# Fitting an antibody to an acidic sheet

How can an antibody grip a surface where carboxylates lie among aromatic rings? Covering the rings releases water favorably, but burying a charge is costly unless it finds a partner. This is the problem posed by the strands and loops of our target, a DUF6292 family protein from Streptomyces.

Target sequence: MTELPHDAYMSLVRDELESVGVAPRQWWTEAGDVLEAVLEFARDSVSGDAWPQGVYLGWDQDRGWALYEPGGGGLADESPLGRTVGGYAHPREVALICAHQLRHGTEPEPGPVGALPPWDGGDAVFEAVTSWAAQL

Starting antibody Fv: VH: QVQLQESGPGLVKPSETLSLTCSISGVSIFFNRLSWIRQSPGKGLEWIGYIMVFGRTSYNPSLKSRLTISVDTSKNQFSLKITSVTAADTAVYYCASRPMRSSYESDYWGQGTPVTVSS VL: EIVLTQSPATLSVSPGGRASLSCRASQSVFDFLSWYQQKPGQAPRLVIYGASNRATDISPRFSGSRSGTDFNLTISRMQSGDFAVYFCQQYLRYPYTFGQGTKLEIK

Modelled complex:
């Protein structure tokens, strides 16, 4: 199967989520109108008080990172991932903020994530994603 | 066992609204693209659109202005509405569920329901 | 919109024979192409996904291949249940599109 331009980035995020103790149970990448991904967590990684219907980490090339709670019969409710997490943010930053929000909900906001290991792949991912979209 | 089944009127008058419902069992409504496809006499298959419970819809641009796809997770159902129908909307309508890319070895289709647009 | 052009429109094959059906995409769809089989009065059935992978419970007599934007479905040792209409479908970019079909009939 052809590798999608965001597959490697999503794999890095999945690996960082595992390293911070909230490994996804399943995850997918897709093409379509936009490139997208979804990561599903085990129920014991997610606070039932904060997320009574569960929660999924989602990404698409236009909206970037967000959390999605299944609604009561309709589309899932979207919550932002942190305040300033970019759509091509450092994978460990995404994972740390996500792990905090899985435990606590959107309030209180996570504190600063601190020093991050070197990673500068965001521009390369953005370029790969935008080059893919231009071909379509 | 996975089952999808279309239901709705088989005859619709021109200018009225075509409305169909697909009932789903045996597969998660949350992790699949829930699609409508139609097949008209003498024409091939035409993809109408999809909905995903956790956020995305996409509609065929040729139908977009007349088209609504909705989901009701409490009933394990999703629906199709096409307004202002004409004879060109006469077709067999299928609902389908397509797993996400990593589980794509199968997809599931309803039996199809014929809809005729006629006076 | 990505146009899929199938050829031939009709293919006659003797039982036990070999069929080769063609689908050409108007632009690259990579491997995001499926083949469906449809018999009268039935919904399409997935045969091949990802250009070359057999769907669940599909006989190894079915094989798919890709060369650039050209895709082929090959059916060896044709059986009575294989005579049907076959459609290719791309699932790379919305709107998803289908080819117009190839009718595979008994010679």
């Amino acid at each position: 199967m052809t590798e999608l331009p965001h597959d490697a980035y999503m794999s890095l995020v999945r690996d960082e989520l595992e390293s911070v103790g909230v490994a996804p149970r399943q995850w997918w990448t897709e093409a379509g109108d936009v490139l997208e991904a979804v990561l599903e967590f085990a129920r014991d990684s997610v606070s039932g008080d904060a997320w009574p219907q569960g929660v999924y980490l989602g990404w698409d090339q236009d909206r970037g990172w967000a959390l999605y709670e299944p609604g009561g019969g309709g589309l899932a409710d979207e919550s932002p991932l942190g305040r300033t997490v970019g759509g091509y943010a450092h994978p460990r930053e995404v994972a740390l903020i996500c792990a905090h929000q899985l435990r606590h909900g959107t309030e209180p906001e996570p504190g600063p994530v601190g020093a991050l290991p070197p990673w500068d792949g965001g521009d390369a991912v953005f370029e790969a994603v935008t080059s893919w979209a231009a071909q379509l | 066992q996975v089952q999808l089944q279309e239901s709705g009127p088989g005859l619709v008058k021109p200018s009225e609204t075509l409305s169909l419902t697909c009932s789903i069992s045996g597969v998660s409504i949350f992790f699949n693209r829930l699609s409508w496809i139609r097949q008209s006499p003498g024409k091939g298959l035409e993809w109408i659109g999809y909905i995903m419970v956790f956020g995305r819809t996409s509609y065929n641009p040729s139908l977009k202005s007349r088209l609504t796809i909705s989901v009701d997770t409490s009933k394990n159902q999703f629906s199709l509405k096409i307004t202002s129908v004409t004879a060109a909307d006469t077709a067999v309508y299928y609902c389908a569920s397509r797993p996400m890319r990593s589980s794509y070895e199968s997809d599931y289709w309803g039996q199809g329901t014929p809809v005729t647009v006629s006076s | 919109e990505i146009v899929l052009t199938q050829s031939p429109a009709t293919l006659s094959v003797s039982p036990g024979g070999r069929a080769s059906l063609s689908c050409r995409a108007s632009q690259s769809v990579f491997d995001f192409l499926s083949w469906y089989q449809q018999k009268p009065g039935q919904a399409p059935r997935l045969v091949i996904y990802g250009a070359s992978n057999r769907a669940t419970d599909i006989s190894p007599r079915f094989s798919g291949s890709r060369s650039g934007t050209d895709f082929n479905l090959t059916i060896s040792r044709m059986q009575s249940g294989d005579f049907a209409v076959y459609f290719c479908q791309q699932y790379l970019r919305y709107p998803y599109t289908f080819g117009q079909g190839t009718k595979l009939e008994i010679k």

Every structure and binding effect here is computed; none comes from an experiment. Antibody residues are marked HC (heavy chain) or LC (light chain), and unmarked residues belong to the target. Numbering is sequential along each chain. The reference is the best design so far, initially the starting Fv.

## Variant 1

Where does LC p.Tyr94Phe stand relative to the reference?

Prediction: Ahead, so it becomes the reference.

The CDR-L3 tyrosine rests against target Gly32 and Asp33, which phenylalanine only grazes. Elsewhere, HC Tyr50 gains a hydrogen bond to the Asp33 backbone, and HC Arg56 trades its Glu36 salt bridge for one with Asp62. The benefit of removing the hydroxyl may therefore be indirect.

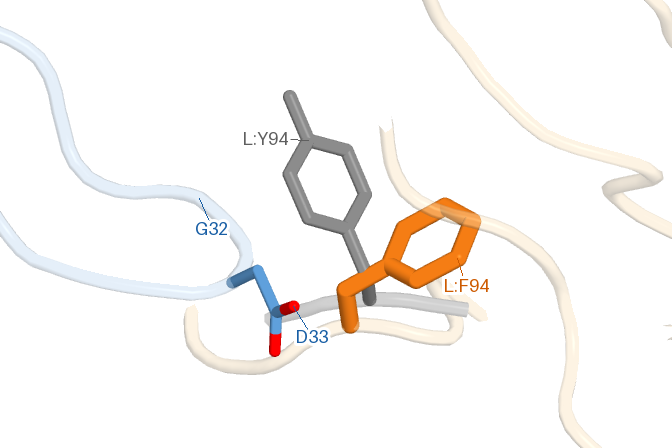
LC p.Tyr94Phe beside Gly32 and Asp33, with the old side chain gray, the new orange and target residues blue. Each close-up shows one of several predicted models, with close polar atoms joined by dashes; some don't hold up in repeat predictions, and the text doesn't count them.

## Variant 2

Is HC p.Arg33Gln + HC p.Gly55Ala enhancing, neutral or detrimental for affinity?

Prediction: Strongly detrimental.

In the reference, HC Arg33 in CDR-H1 pairs with target Glu30 and Glu36, while HC Gly55 in CDR-H2 makes little contact. The variant cannot be placed reliably. Lost charge is a plausible cause, though alanine could also strain the loop.

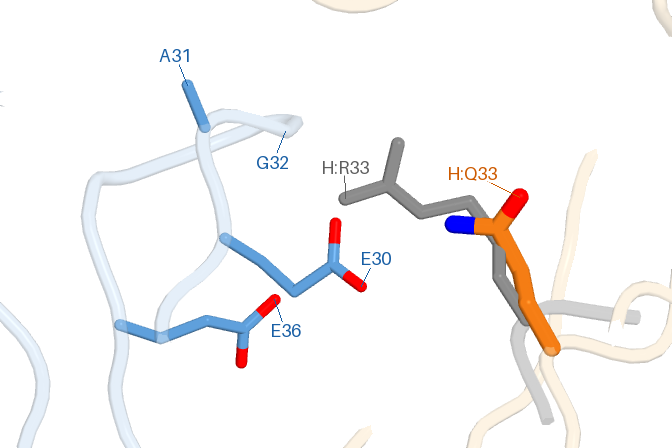
HC p.Arg33Gln near target Glu30 and Glu36.

## Variant 3

What would you expect from HC p.Arg56Gly + LC p.Phe32Leu + LC p.Tyr96Phe?

Prediction: Much weaker binding, probably.

These edits remove the arginine pairing with target Asp62, the ring covering Thr2, Leu4 and Trp132, and the hydroxyl bonding to the Ala31 backbone. No dependable complex emerges, and any of these losses could matter.

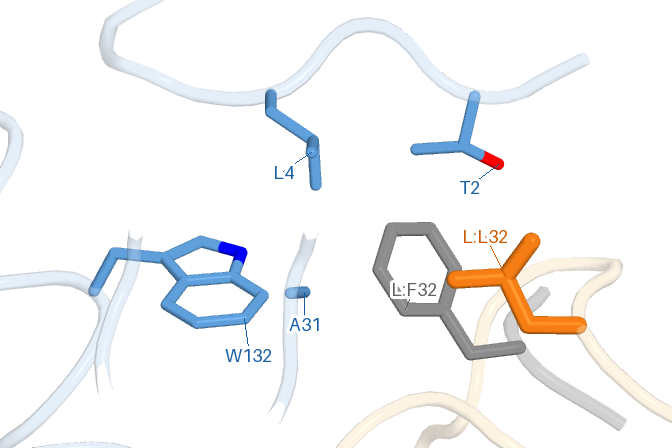
LC p.Phe32Leu among target Thr2, Leu4 and Trp132.

## Variant 4

Is HC p.Tyr50Asp + HC p.Phe54Arg + LC p.Arg93Trp worth synthesizing for tighter binding?

Prediction: No, it probably binds far worse.

The new arrangement is uncertain, but the old contacts suggest reasons. HC Phe54 lies against target Val38, Tyr56, Pro70 and Ala76, a poor home for a charge. Aspartate at HC 50 would bring an acid toward Asp33, and tryptophan at LC 93 may disturb packing against Leu136.

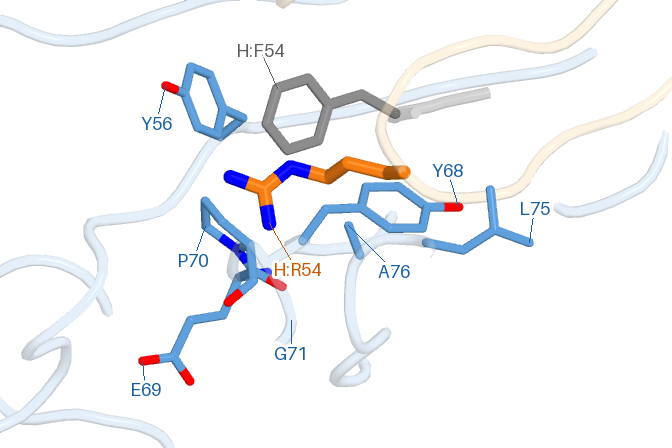
HC p.Phe54Arg, overlaid on the earlier pose, near target Tyr56, Pro70 and Ala76.

## Variant 5

How does HC p.Phe31Lys + LC p.Phe94Thr compare with the reference?

Prediction: Ahead, and both edits carry forward.

At HC 31 in CDR-H1, a ring lying against target Glu40 and Tyr56 gives way to a lysine that forms a salt bridge with Glu40 and a hydrogen bond with Gln26. LC Thr94 adds a hydrogen bond to Asp33. Both supply polar partners to acids, although this comparison cannot divide the credit.

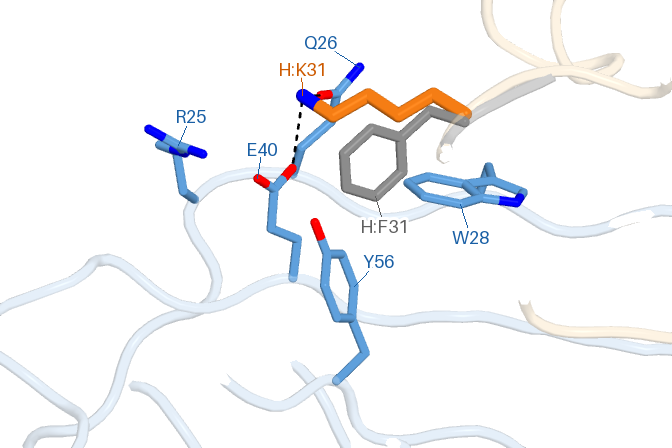
HC p.Phe31Lys beside target Gln26, Trp28 and Glu40.

## Variant 6

How would you classify the effect of HC p.Phe30Ile on affinity?

Prediction: Enhancing, and the edit is kept.

The CDR-H1 phenylalanine leans on target Pro70, whereas isoleucine only brushes Pro70 and Tyr56. Hydrogen bonds appear from HC Tyr50 to the Asp33 backbone and from HC Arg101 to Thr29. Perhaps the smaller side chain lets other loops settle better.

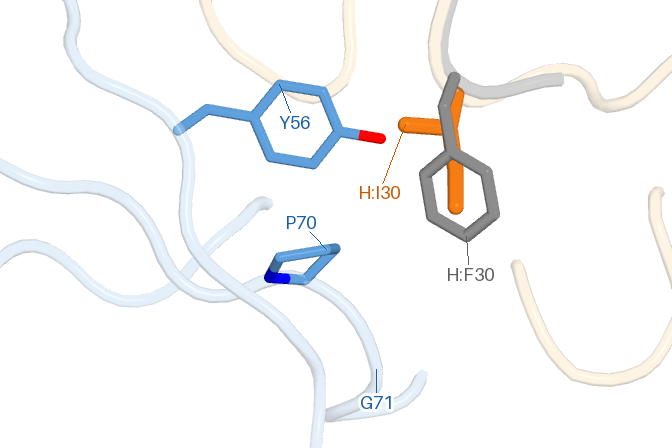
HC p.Phe30Ile near target Tyr56 and Pro70.

## Variant 7

What should happen with HC p.Arg33Lys + LC p.Phe30Leu + LC p.Tyr91Asp?

Prediction: Stronger binding, probably. All three edits join the reference.

HC Lys33 preserves the salt bridge to target Glu30 and adds a hydrogen bond to the Ala31 backbone. LC Leu30 largely gives up packing against Thr2 and Trp132, while LC 91 hardly reaches Ala31 before or after. The lysine offers the most visible explanation, but its contribution is not isolated.

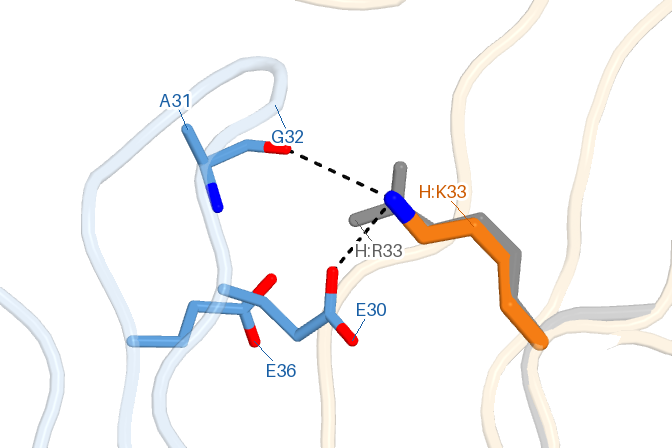
HC p.Arg33Lys beside target Glu30 and Ala31.

## Variant 8

For tighter binding, would you make HC p.Val53Leu + HC p.Arg101Asn + HC p.Ser102Ile?

Prediction: No, it likely binds far worse.

HC Arg101 in CDR-H3 pairs with target Asp7 and hydrogen-bonds to Thr2, Thr29 and Glu30; the shorter, neutral asparagine keeps none of this. Hydrogen bonds from HC 53 to the Ala76 backbone and from HC 102 to the Trp27 backbone also vanish. The new nonpolar contacts apparently cannot compensate.

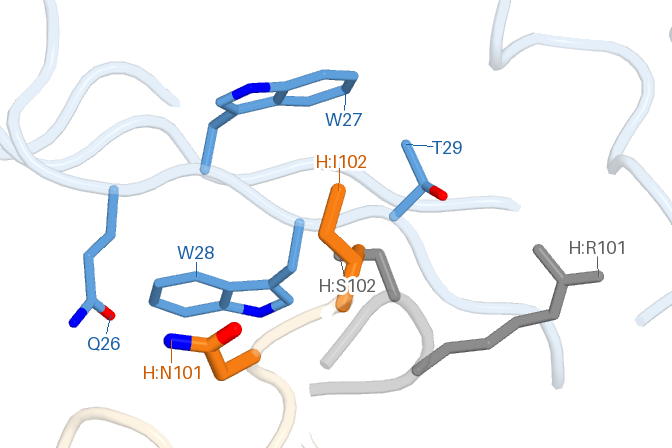
HC p.Arg101Asn + HC p.Ser102Ile along target Gln26 to Thr29, with the old binder overlaid on the new pose.

## Variant 9

Where does HC p.Lys31Phe stand against the reference?

Prediction: Behind it.

The restored ring contacts target Trp28, Glu40 and Tyr56 but forfeits the Glu40 salt bridge and Gln26 hydrogen bond. This single edit suggests that lysine's polar pairing outweighs aromatic packing here, despite the like charge of nearby Arg25.

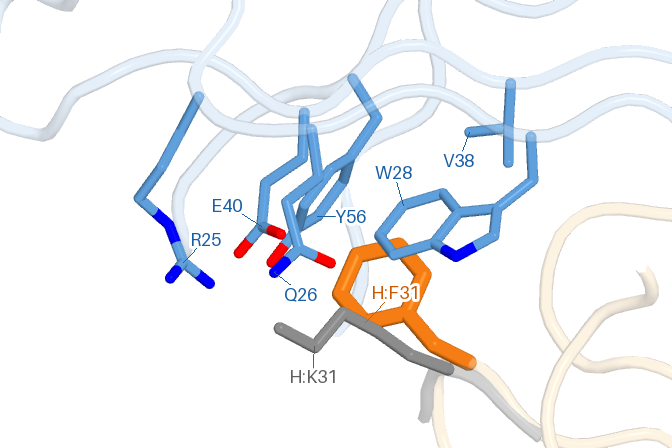
HC p.Lys31Phe among target Gln26, Trp28, Glu40 and Tyr56.

## Variant 10

Is HC p.Lys33Asn enhancing, neutral or detrimental?

Prediction: Strongly detrimental.

Asparagine holds neither target Glu30 nor Ala31, and HC Phe54 also loses contact with Tyr56 and Pro70. Since arginine and lysine both reach Glu30, and the glutamine-containing variant also fares badly, HC 33 appears to need a long, positive side chain.

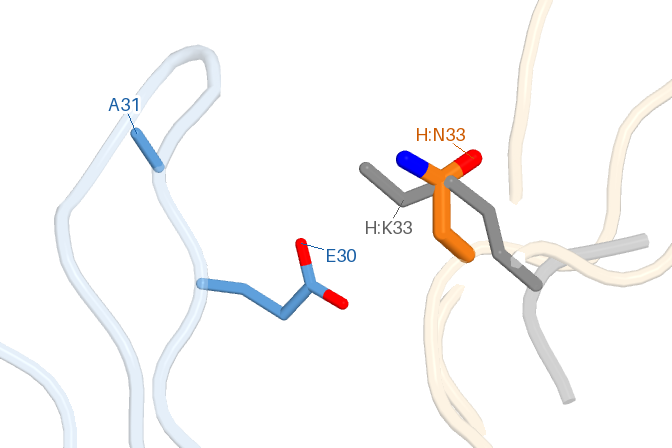
HC p.Lys33Asn near target Glu30 and Ala31.

## Variant 11

What would you expect of HC p.Ile30Tyr + HC p.Tyr50Lys + HC p.Arg101Thr?

Prediction: Much weaker binding, likely.

Threonine cannot reproduce arginine's salt bridge to target Asp7. The other edits replace the tyrosine bonded to the Asp33 backbone and return a bulky ring to HC 30. Without a trustworthy model of the complex, these remain candidate causes.

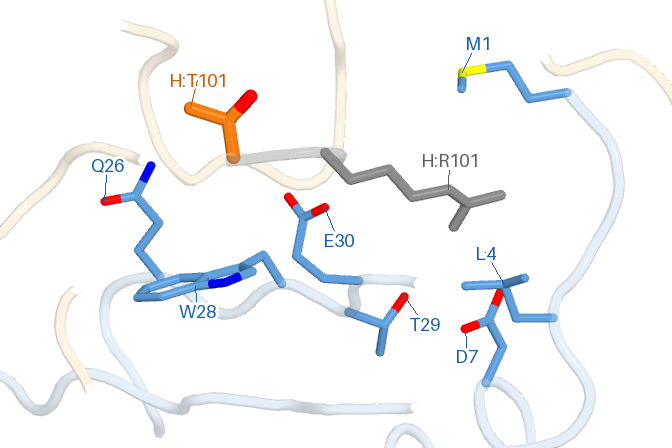
HC p.Arg101Thr, overlaid on the earlier pose, near target Leu4, Asp7 and Thr29.

## Variant 12

Is HC p.Tyr104Phe worth making for higher affinity?

Prediction: Probably not; binding looks unchanged, and the reference stays.

This CDR-H3 tyrosine has no persistent target contact, and phenylalanine merely skims Met1. The hydroxyl seems to contribute little to the interface.

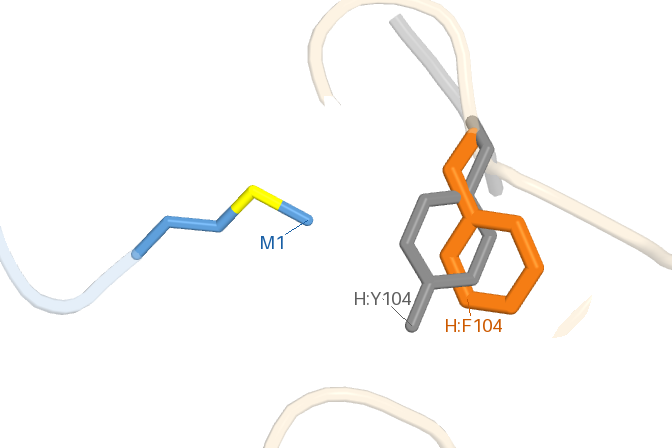
HC p.Tyr104Phe near target Met1.

## Variant 13

Where would you place HC p.Tyr50Phe + HC p.Ser58Gly + LC p.Leu92Phe?

Prediction: Far behind the reference.

Both CDR-H2 edits remove hydroxyls, and their hydrogen bonds to target Asp33 disappear. At LC 92, phenylalanine retains leucine's contact with Trp132 but loses Leu136. Depriving Asp33 of partners plausibly hurts, though the edits cannot be separated.

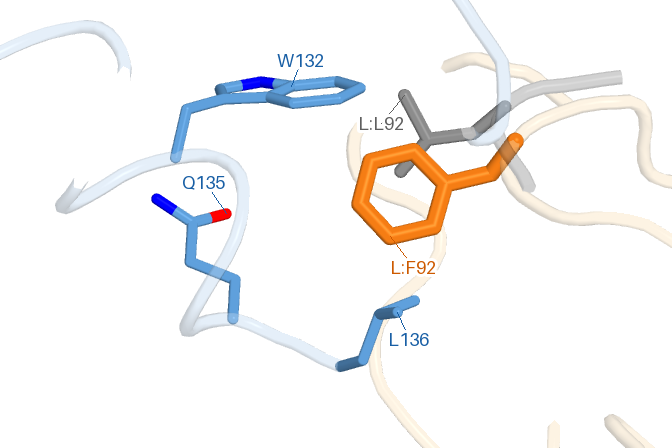
LC p.Leu92Phe beside target Trp132, Gln135 and Leu136.

## Variant 14

How would you classify HC p.Lys31Phe + LC p.Asp31Met?

Prediction: Strongly detrimental to affinity.

The HC edit again sacrifices the salt bridge to target Glu40. In CDR-L1, methionine still touches Thr2 but loses aspartate's hydrogen bonds to its side chain and backbone. The setback exceeds that of variant 9, suggesting that those bonds matter too.

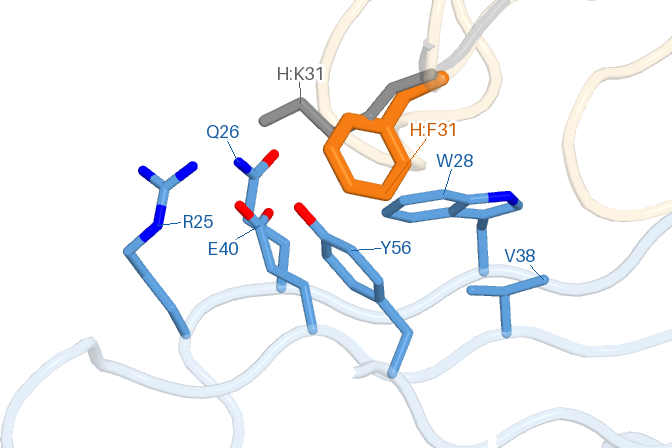
HC p.Lys31Phe near target Trp28, Glu40 and Tyr56.

## Variant 15

What should follow from HC p.Gly55Arg + HC p.Arg98Tyr?

Prediction: Much weaker binding, probably.

HC Arg55 gains contact with target Leu75 and a hydrogen bond to the Ala76 backbone, but tyrosine at HC 98 in CDR-H3 abandons a salt bridge to Glu30. That loss may dominate. Alternatively, HC 55 may need glycine's flexibility, since both variants replacing it fare badly.

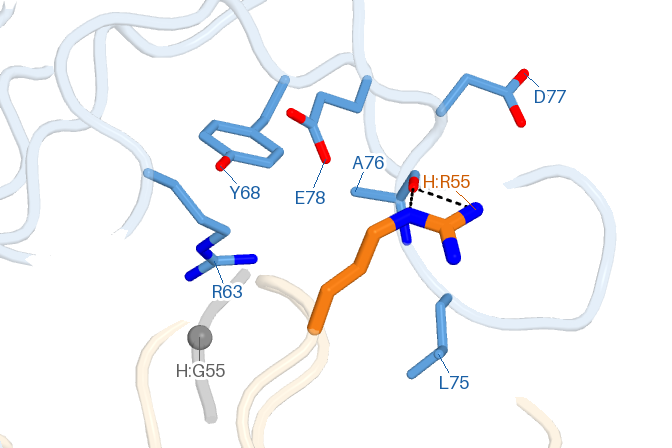
HC p.Gly55Arg near target Leu75 and Ala76, with the old binder overlaid on the new pose.

## What does this target want?

The best design is variant 7, predicted to bind far better than the start. It carries HC p.Phe30Ile + HC p.Phe31Lys + HC p.Arg33Lys + LC p.Phe30Leu + LC p.Tyr91Asp + LC p.Tyr94Thr.

Final sequence: VH: QVQLQESGPGLVKPSETLSLTCSISGVSIIKNKLSWIRQSPGKGLEWIGYIMVFGRTSYNPSLKSRLTISVDTSKNQFSLKITSVTAADTAVYYCASRPMRSSYESDYWGQGTPVTVSS VL: EIVLTQSPATLSVSPGGRASLSCRASQSVLDFLSWYQQKPGQAPRLVIYGASNRATDISPRFSGSRSGTDFNLTISRMQSGDFAVYFCQQDLRTPYTFGQGTKLEIK

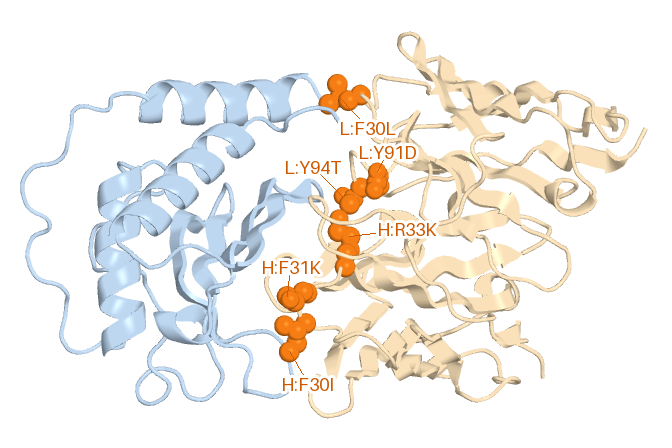
The final complex, with the target pale blue, the binder pale orange and side chains differing from the start as orange spheres.

The predictions favor long, positive side chains facing the target's acids. Single edits support HC Lys31 against Glu40 and HC Lys33 against Glu30, as well as isoleucine over phenylalanine at HC 30.

Combined edits suggest, less firmly, keeping HC Arg56 for Asp60 and Asp62, HC Arg98 for Glu30, and HC Arg101 for Asp7. They also favor hydroxyls at HC 50, HC 58 and LC 94 around Asp33, LC Asp31 beside Thr2, and HC Phe54 on the nonpolar patch around Pro70.

Above all, the predictions argue against trading a paired charge or hydrogen bond for nonpolar bulk.